The target is a bacterial cyclophilin-like domain-containing protein, possibly just one domain of it.

Target sequence: MRKLMVIAMLVLATGQLMAEEGGSVRLEIGGRTFTATLEDNEAARVLCDILPLSLDFRDYGGFEKVASLPRRLPSQDRQMRTSAGDIVLYLSNQIVVFYGGNSWSYTKLGHIDDVEGLTEALGQGNVEITFTLQR

Starting binder: MRRRGSRRERRRRRQRRLARRNVREIRRLFEENPVDHAPARELARESLARFDDIDVNTRRFLLDVADGSDEDIPTIKSNVETLLA

Computed backbone of the complex, before any changes:
């Protein structure tokens, strides 16, 4: 009886955390704060294990900012069309934040919930972005 | 008008055609040289120096070939198929 109650409580708590978490990350960019919802995949889960991160992003192509990760993440690359607010893994070792779009092969990590002001916060050149796990 | 675009536009189209030809050659060099990636990397560096008005994914691929680690080559090779599709 007690063992069944403890197992049921653990399962409910675990299920609640996974459902409520949905995986959320805070991005601090140029004094602005954004929230992103993470994908439910292994790459995003391993990303969470290495937060917080502060990374120096550089611009690429006028539609994305790219930074090297401190370690490789597991990838499941797919061809996709990205859009502003998408966060992806590239070559297992680069994290990318989109403020425009591209059709290429990536592993999706998440998406910024509200992209208003994102392009302005990212700016034209290099930018530091701090990622913290959101409860 | 009989003219199809400007002189700058014709140069851009030529560069993109030639860059795409080099992408196909890089694919072949990887196939013919599965261990020694130097021939493919050299052609990628030459292409980057030569072409300055090519699409962003072609440029990304060339940068990856030129500068990517050997560990990433299998993924980089697979990205060539996305470009050539």
């Amino acid at each position: 009886m007690r063992k069944l109650m403890v197992i049921a409580m653990l399962v409910l708590a675990t299920g609640q955390l996974m459902a409520e978490e949905g995986g959320s990350v805070r991005l601090e960019i140029g004094g602005r704060t954004f929230t992103a919802t993470l994908e439910d995949n292994e790459a995003a889960r391993v990303l969470c294990d290495i937060l917080p991160l502060s990374l120096d992003f550089r611009d690429y192509g006028g539609f994305e900012k790219v930074a090297s990760l401190p370690r490789r993440l597991p990838s499941q690359d797919r061809q996709m069309r990205t859009s502003a607010g998408d966060i992806v893994l590239y070559l297992s070792n680069q994290i990318v934040v989109f403020y425009g779009g591209n059709s290429w092969s990536y592993t999706k990590l998440g998406h910024i919930d509200d992209v208003e002001g994102l392009t302005e916060a990212l700016g034209q050149g290099n930018v530091e972005i701090t990622f913290t796990l959101q409860r | 008008m009989r003219r199809r675009g400007s002189r700058r536009e014709r140069r851009r189209r030529r560069q993109r055609r030639l860059a795409r030809r080099n992408v196909r050659e890089i694919r072949r060099l990887f196939e013919e040289n599965p261990v020694d990636h130097a021939p493919a990397r050299e052609l990628a560096r030459e292409s980057l120096a030569r072409f300055d008005d090519i699409d962003v994914n072609t440029r990304r691929f060339l940068l990856d070939v030129a500068d990517g680690s050997d560990e990433d080559i299998p993924t980089i090779k697979s990205n060539v198929e996305t470009l050539l599709a």

All structures and outcomes here are computed predictions, and none has been measured.

The first candidate combines L63K, E71D and T82A. On the binder, Leu63 grazes target Tyr60, Glu71 forms a salt bridge with target Arg72, and Thr82 hydrogen-bonds to target Gln79 while resting against Trp104. With these swaps, the predicted complex is weaker. Lys63 and Asp71 make no lasting contact, and Ala82 keeps only Trp104. The lost polar links may explain it, though no one swap can be blamed.

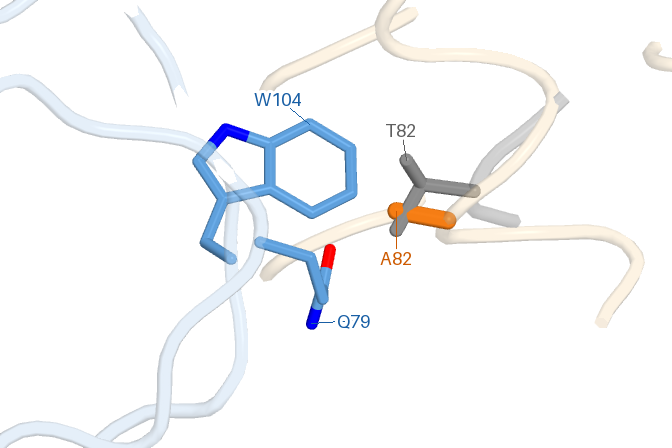
T82A beside target Gln79 and Trp104, with the old side chain gray, the new one orange and target residues blue. Dashes in these pictures mark polar contacts in a single prediction; the text goes by what most predictions agree on, which may be fewer bonds.

Next is N57A. Asn57, on the binder's third helix, hydrogen-bonds to target Asn102 and the backbone of Ser103, and lies against Trp104. The variant's predicted grip is much looser. Ala57 just brushes Trp104, and a methyl group cannot hydrogen-bond, so the amide's fit against this target strand probably matters.

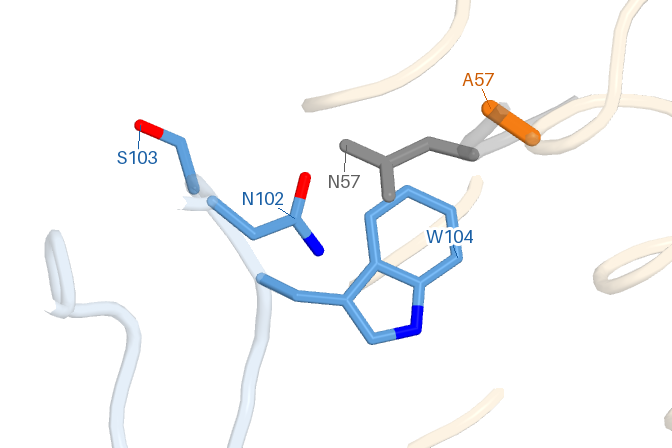
N57A with target Asn102, Ser103 and Trp104.

N57S, R60S and T82F come together. Besides Asn57 and Thr82, this replaces binder Arg60, which lies against target Tyr60 and Tyr90 and shares a backbone hydrogen bond with Tyr60. The change is predicted to hurt binding badly. The binder cannot be placed reliably, so there are no new contacts to interpret.

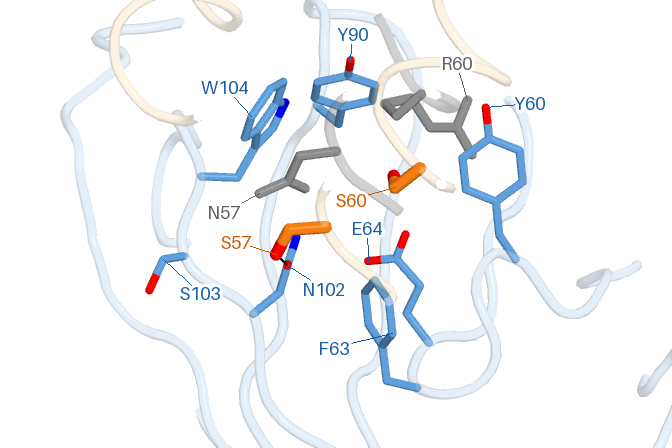
R60S and N57S near target Tyr60, Tyr90, Asn102 and Trp104.

The next candidate carries V56I, N57P and R60M. Binder Val56 touches target Phe63 and has a backbone hydrogen bond to Tyr60, alongside the contacts of Asn57 and Arg60. Estimated affinity is far below that of the working design, still the starting sequence. Again the docking is uncertain. Proline may disturb the helix, but its effect is not isolated.

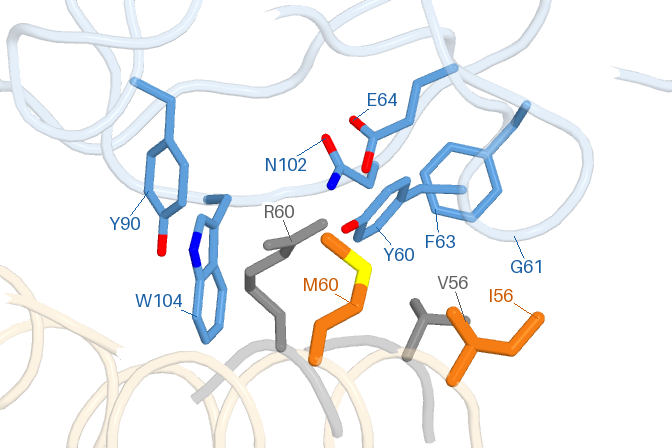
R60M and V56I near target Tyr60, Phe63 and Tyr90.

Now take R59K, R60K and D72T. Binder Arg59 skims target Tyr60, Arg60 lies against both tyrosines, and Asp72 pairs with target Arg72 and hydrogen-bonds to Asn93. This set sharply weakens predicted affinity. Lys60 keeps the tyrosines, reaches Trp104 and forms a salt bridge with target Glu64, but Lys59 and Thr72 hold nothing steadily. Binder positions 56 and 60 both lose their backbone bonds to Tyr60, which suggests that preserving charge does not preserve the fit.

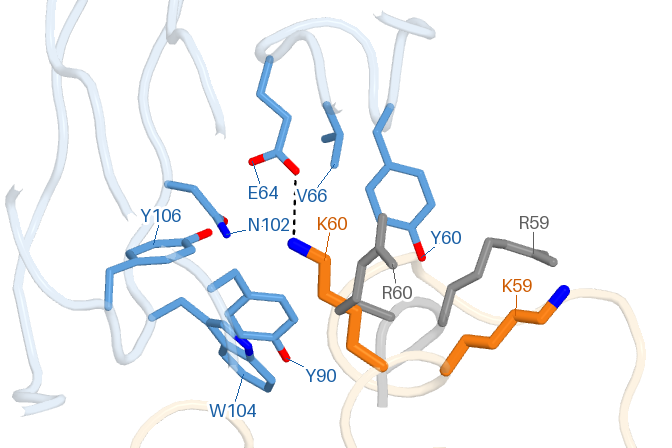
R60K and R59K near target Tyr60, Glu64, Tyr90 and Trp104.

V56W, R60W and L63V replace binder residues that all meet target Tyr60, with Val56 also touching Phe63 and Arg60 touching Tyr90. The binder is expected to bind much less readily. Trp56 covers target Tyr60, Gly61 and Phe63 and hydrogen-bonds to Glu64, Trp60 lies against the tyrosines, and Val63 loses touch. The backbone bonds to Tyr60 disappear, perhaps because the bulky rings keep the helix from seating closely.

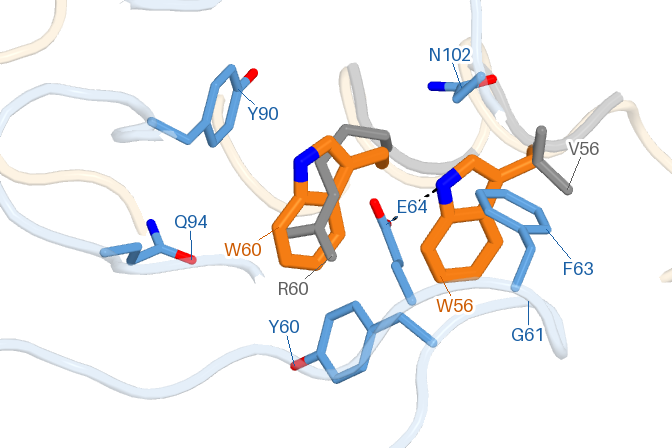
R60W and V56W near target Tyr60, Gly61, Phe63, Glu64 and Tyr90.

On the binder's fourth helix, the next swaps are E71K, N79Y and L83R. Glu71 pairs with target Arg72, Asn79 hydrogen-bonds to target Tyr90, and both Asn79 and Leu83 rest against Trp104. Once they are introduced, the modelled complex is far weaker. No dependable arrangement emerges. Charge repulsion from Arg72 and crowding near Trp104 are both plausible.

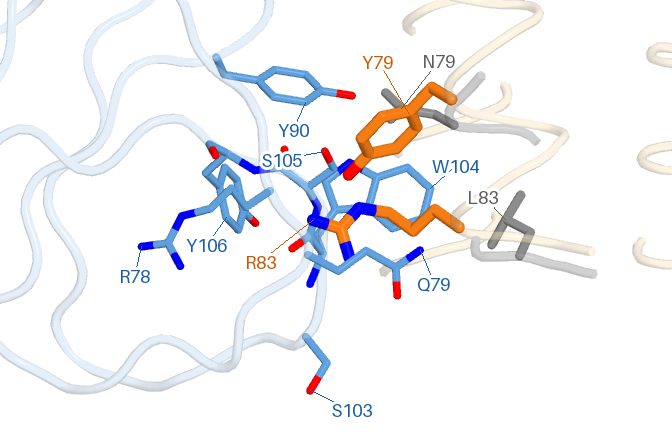
N79Y and L83R, laid onto the earlier design's pose, near target Gln79, Tyr90 and Trp104.

V56A, R60N and T82R alter the binder residues that meet target Tyr60 and Phe63, the tyrosine pair, and Gln79 and Trp104, respectively. The predicted grip is far looser than before. The binder's position is too uncertain to tell which swap does the damage.

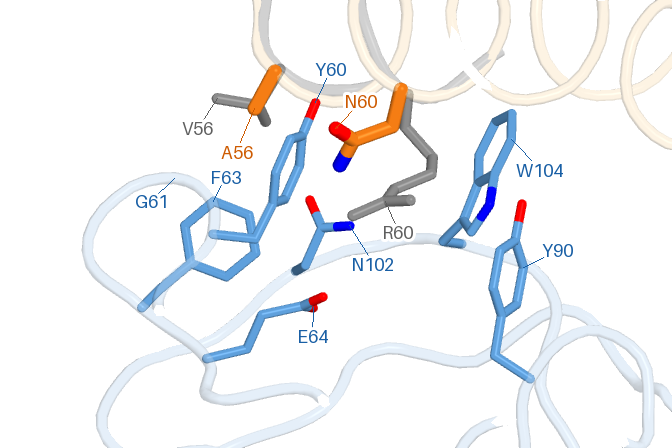
R60N and V56A, laid onto the earlier design's pose, near target Tyr60, Phe63 and Tyr90.

G68E changes a binder loop glycine that has no regular contact with the target. The change is predicted to help binding. Glu68 leans against target Leu91 and hydrogen-bonds to Asn93, so the likely benefit is a side chain long enough to reach unused surface. This becomes the working design.

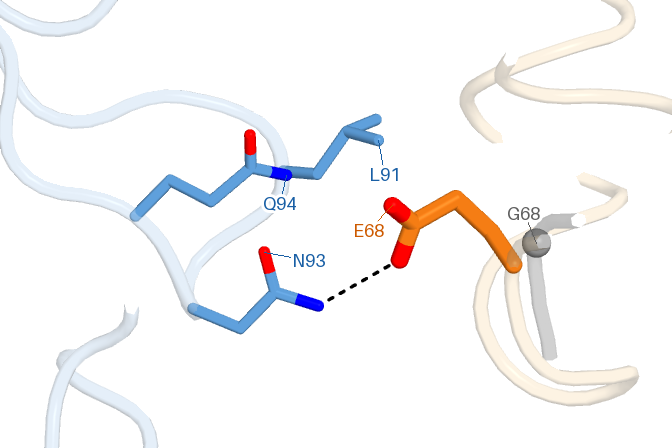
G68E with target Leu91, Asn93 and Gln94.

N57L replaces the binder amide that bonds to target Asn102 and Ser103. Estimated affinity falls far below the working design's. Leu57 still touches Trp104 but makes neither hydrogen bond, suggesting that roughly similar size is not enough here.

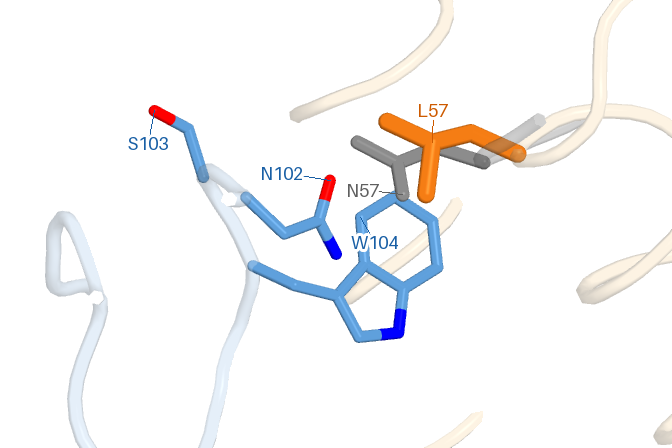
N57L with target Asn102, Ser103 and Trp104.

E71N removes the binder charge that pairs with target Arg72. It greatly weakens predicted affinity. Asn71 finds no stable partner, binder Glu68 loses target Leu91 and Asn93, and binder Asp72 also loses Asn93. A new salt bridge from binder Arg60 to target Glu64 does not compensate. Glu71 may help hold this whole edge in place, and since the shorter aspartate also lost contact, reach probably matters along with charge.

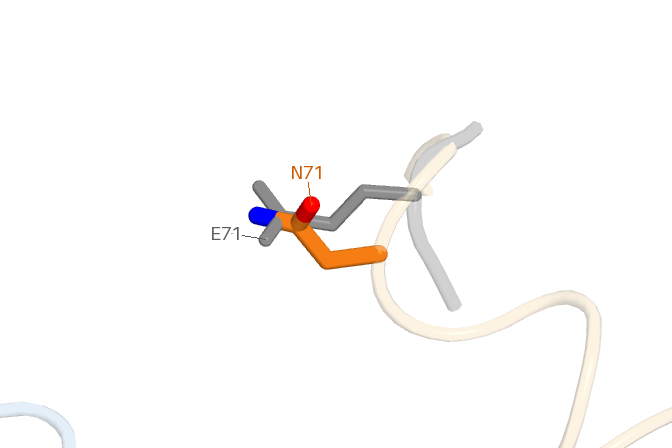
E71N, with the old binder laid onto the new pose and no target residue close enough to draw.

L83E puts an acid where binder Leu83 rests against target Trp104. The binder is expected to bind about as before. Glu83 keeps the tryptophan contact and adds a hydrogen bond to target Gln79, so the position seems to tolerate a polar tip. The swap is not kept.

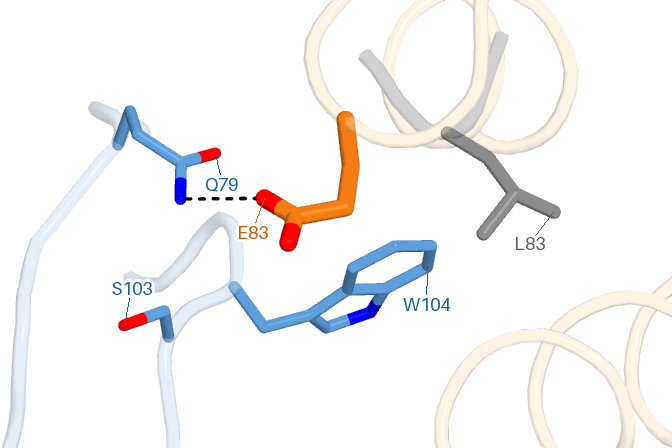
L83E with target Gln79, Ser103 and Trp104.

N79I replaces the binder asparagine that hydrogen-bonds to target Tyr90 and touches Trp104. With it, the predicted complex is far weaker. The binder no longer has a trustworthy placement. Isoleucine branches near the backbone and cannot bond to the tyrosine hydroxyl, and either could be the problem.

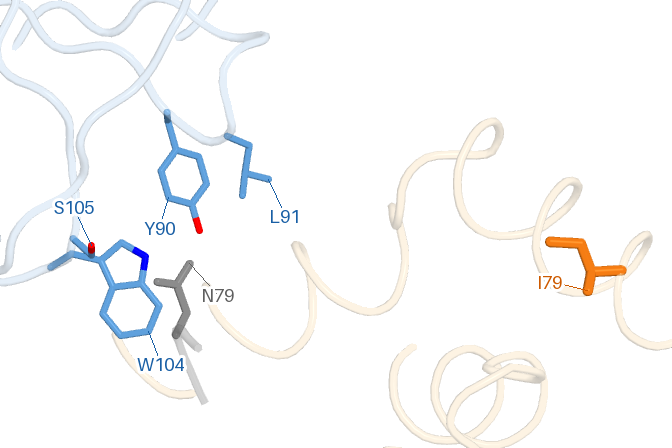
N79I, laid onto the earlier design's pose, with target Tyr90, Leu91, Trp104 and Ser105.

N57M returns to the binder's link with target Asn102, Ser103 and Trp104. The modelled grip is looser than before. Met57 keeps only Trp104, and binder Asp64 loses touch with target Leu91. The penalty is smaller than for alanine or leucine, possibly because methionine flexes to fit, though the contacts don't settle that.

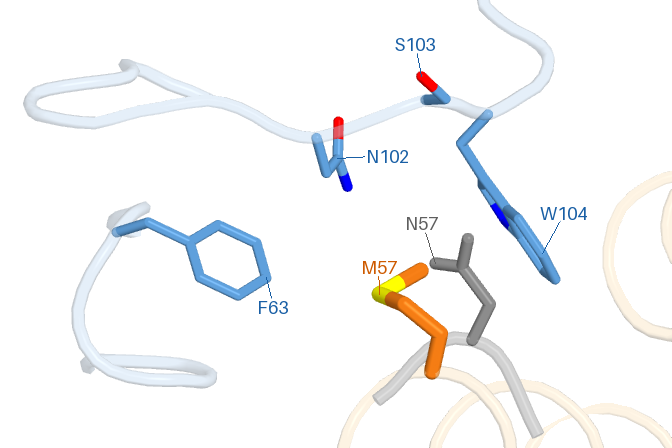
N57M with target Phe63, Asn102, Ser103 and Trp104.

The next candidate has V56F, N57D and D64N. Binder Val56 meets target Tyr60 and Phe63, Asn57 bonds to Asn102 and Ser103, and Asp64 hydrogen-bonds to Tyr90 while touching Leu91. The combination is predicted to hurt binding severely. Phe56 spreads over Tyr60, Gly61 and Phe63, Asp57 keeps only Trp104, and Asn64 keeps only the Tyr90 bond. Binder Arg60 gains target Glu64, Trp104 and Tyr106, but the backbone bonds to Tyr60 go. Bulk at 56 and aspartate's missing side-chain hydrogen-bond donor are both suspects.

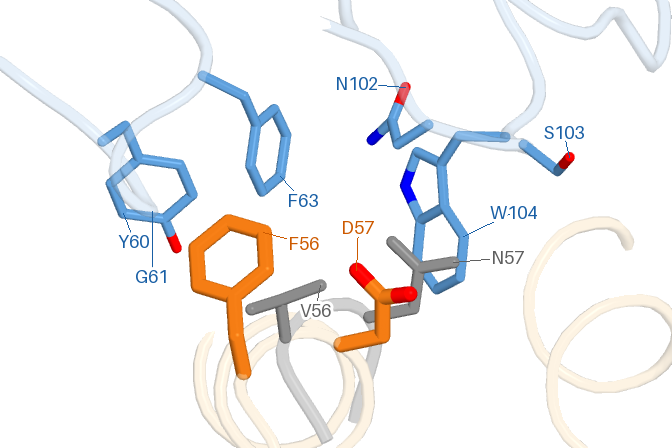
V56F and N57D near target Tyr60, Phe63, Asn102, Ser103 and Trp104.

N57Q lengthens by one carbon the binder amide that meets target Asn102, Ser103 and Trp104. Its estimated affinity is far lower than the working design's. Yet Gln57 makes the same hydrogen bonds and still touches Trp104, so the contacts don't explain the drop. The site may need asparagine's exact length as well as its chemistry.

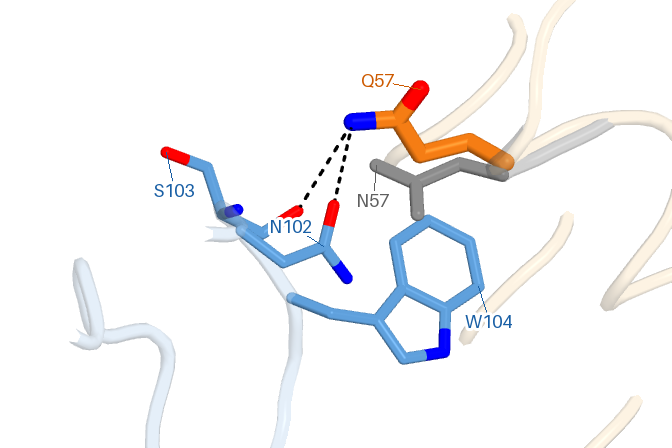
N57Q with target Asn102, Ser103 and Trp104.

Next come R7P, V56A and D72S. Arg7, in the binder's first helix, has no consistent target contact, Val56 meets target Tyr60 and Phe63, and Asp72 links to target Arg72 and Asn93. Together they improve predicted affinity. Ala56 keeps the backbone bond and fits against both rings, Ser72 just grazes Leu91, and Pro7 stays out of contact. Binder Arg60 and Phe61 now reach Trp104 and Thr75 hydrogen-bonds to target Asp77, while Glu68 loses Leu91 and Asn93 and Glu71 no longer nestles against Arg72. The binder may be settling toward Trp104, though no single swap can take the credit. All three enter the working design.

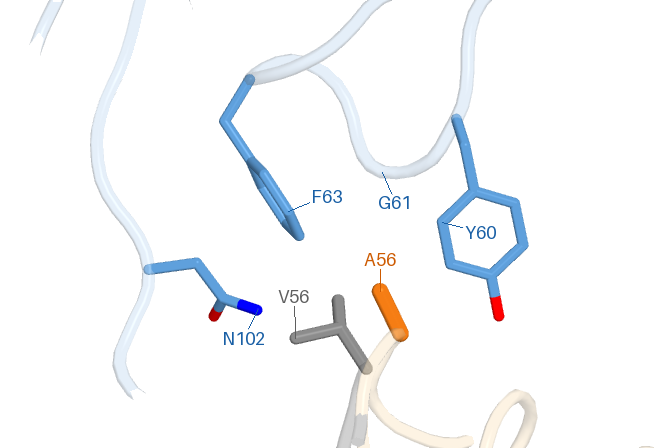
V56A with target Tyr60, Gly61, Phe63 and Asn102.

T82L replaces a binder threonine that now touches target Ser103 and Trp104. The binder is expected to bind much as it did. Leu82 lies against target Gln79 and Trp104, and binder Ser78 picks up hydrogen bonding to Gln79. This looks like an even trade, and Thr82 stays.

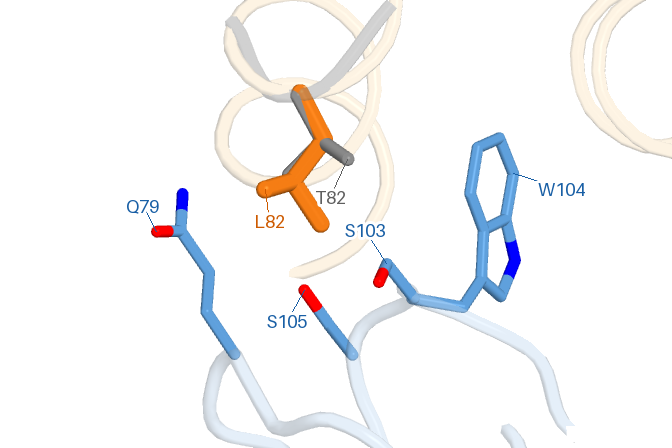
T82L with target Gln79, Ser103, Trp104 and Ser105.

N79I is tried on the updated working design, where binder Asn79 hydrogen-bonds to target Tyr90 and to Ser105, including its backbone, and touches Trp104. With isoleucine, the modelled complex is far weaker. No credible docking results. The same loss in both backgrounds suggests that this site needs the small polar amide.

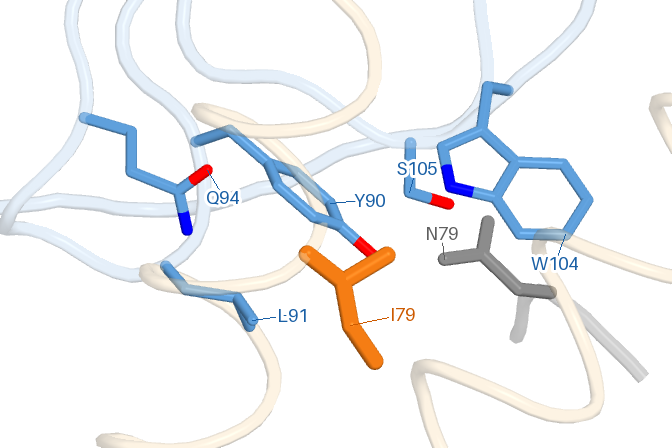
N79I, laid onto the earlier design's pose, with target Tyr90, Leu91, Gln94, Trp104 and Ser105.

The best design overall carries R7P, V56A, G68E and D72S. It is predicted to bind far better than the start, with a confidently modelled interface.

Final binder: MRRRGSPRERRRRRQRRLARRNVREIRRLFEENPVDHAPARELARESLARFDDIDANTRRFLLDVADESDESIPTIKSNVETLLA

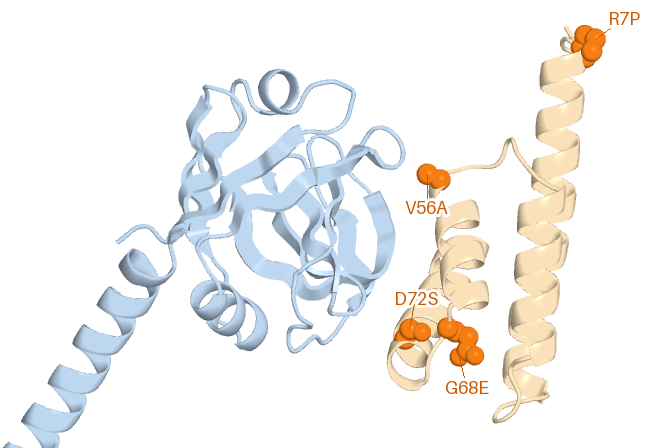
The final complex, with the target pale blue, the binder pale orange and side chains that differ from the start as orange spheres.

The predictions favor a binder whose third and fourth helices cover target Tyr60, Tyr90 and Trp104 and hydrogen-bond around them. The clearest preferences are binder Asn57, facing target Asn102 and Ser103, and binder Asn79, facing Tyr90 and Ser105. Avoid hydrophobic replacements at either, and even glutamine at 57.

Keep binder Arg60 against the aromatic rings and Asp64 bonded to target Tyr90, although both were only changed alongside other residues. At binder position 56, the predictions lean toward a small side chain that preserves the backbone bond to Tyr60, since large aromatics appeared only in poorer candidates. Binder Phe61 adds contact with Trp104, while Thr75 and Ser78 bond to target Asp77 and Ser105.

At the edge, keep the long acidic Glu71. Binder Glu68 helped when introduced, though its contacts do not persist in the final design. Positions 82 and 83 look more forgiving, taking leucine and glutamate respectively while staying against Trp104. Throughout, extra contacts are no guarantee of better predicted binding, especially when they come at the cost of the hydrogen bonds along the target's strands.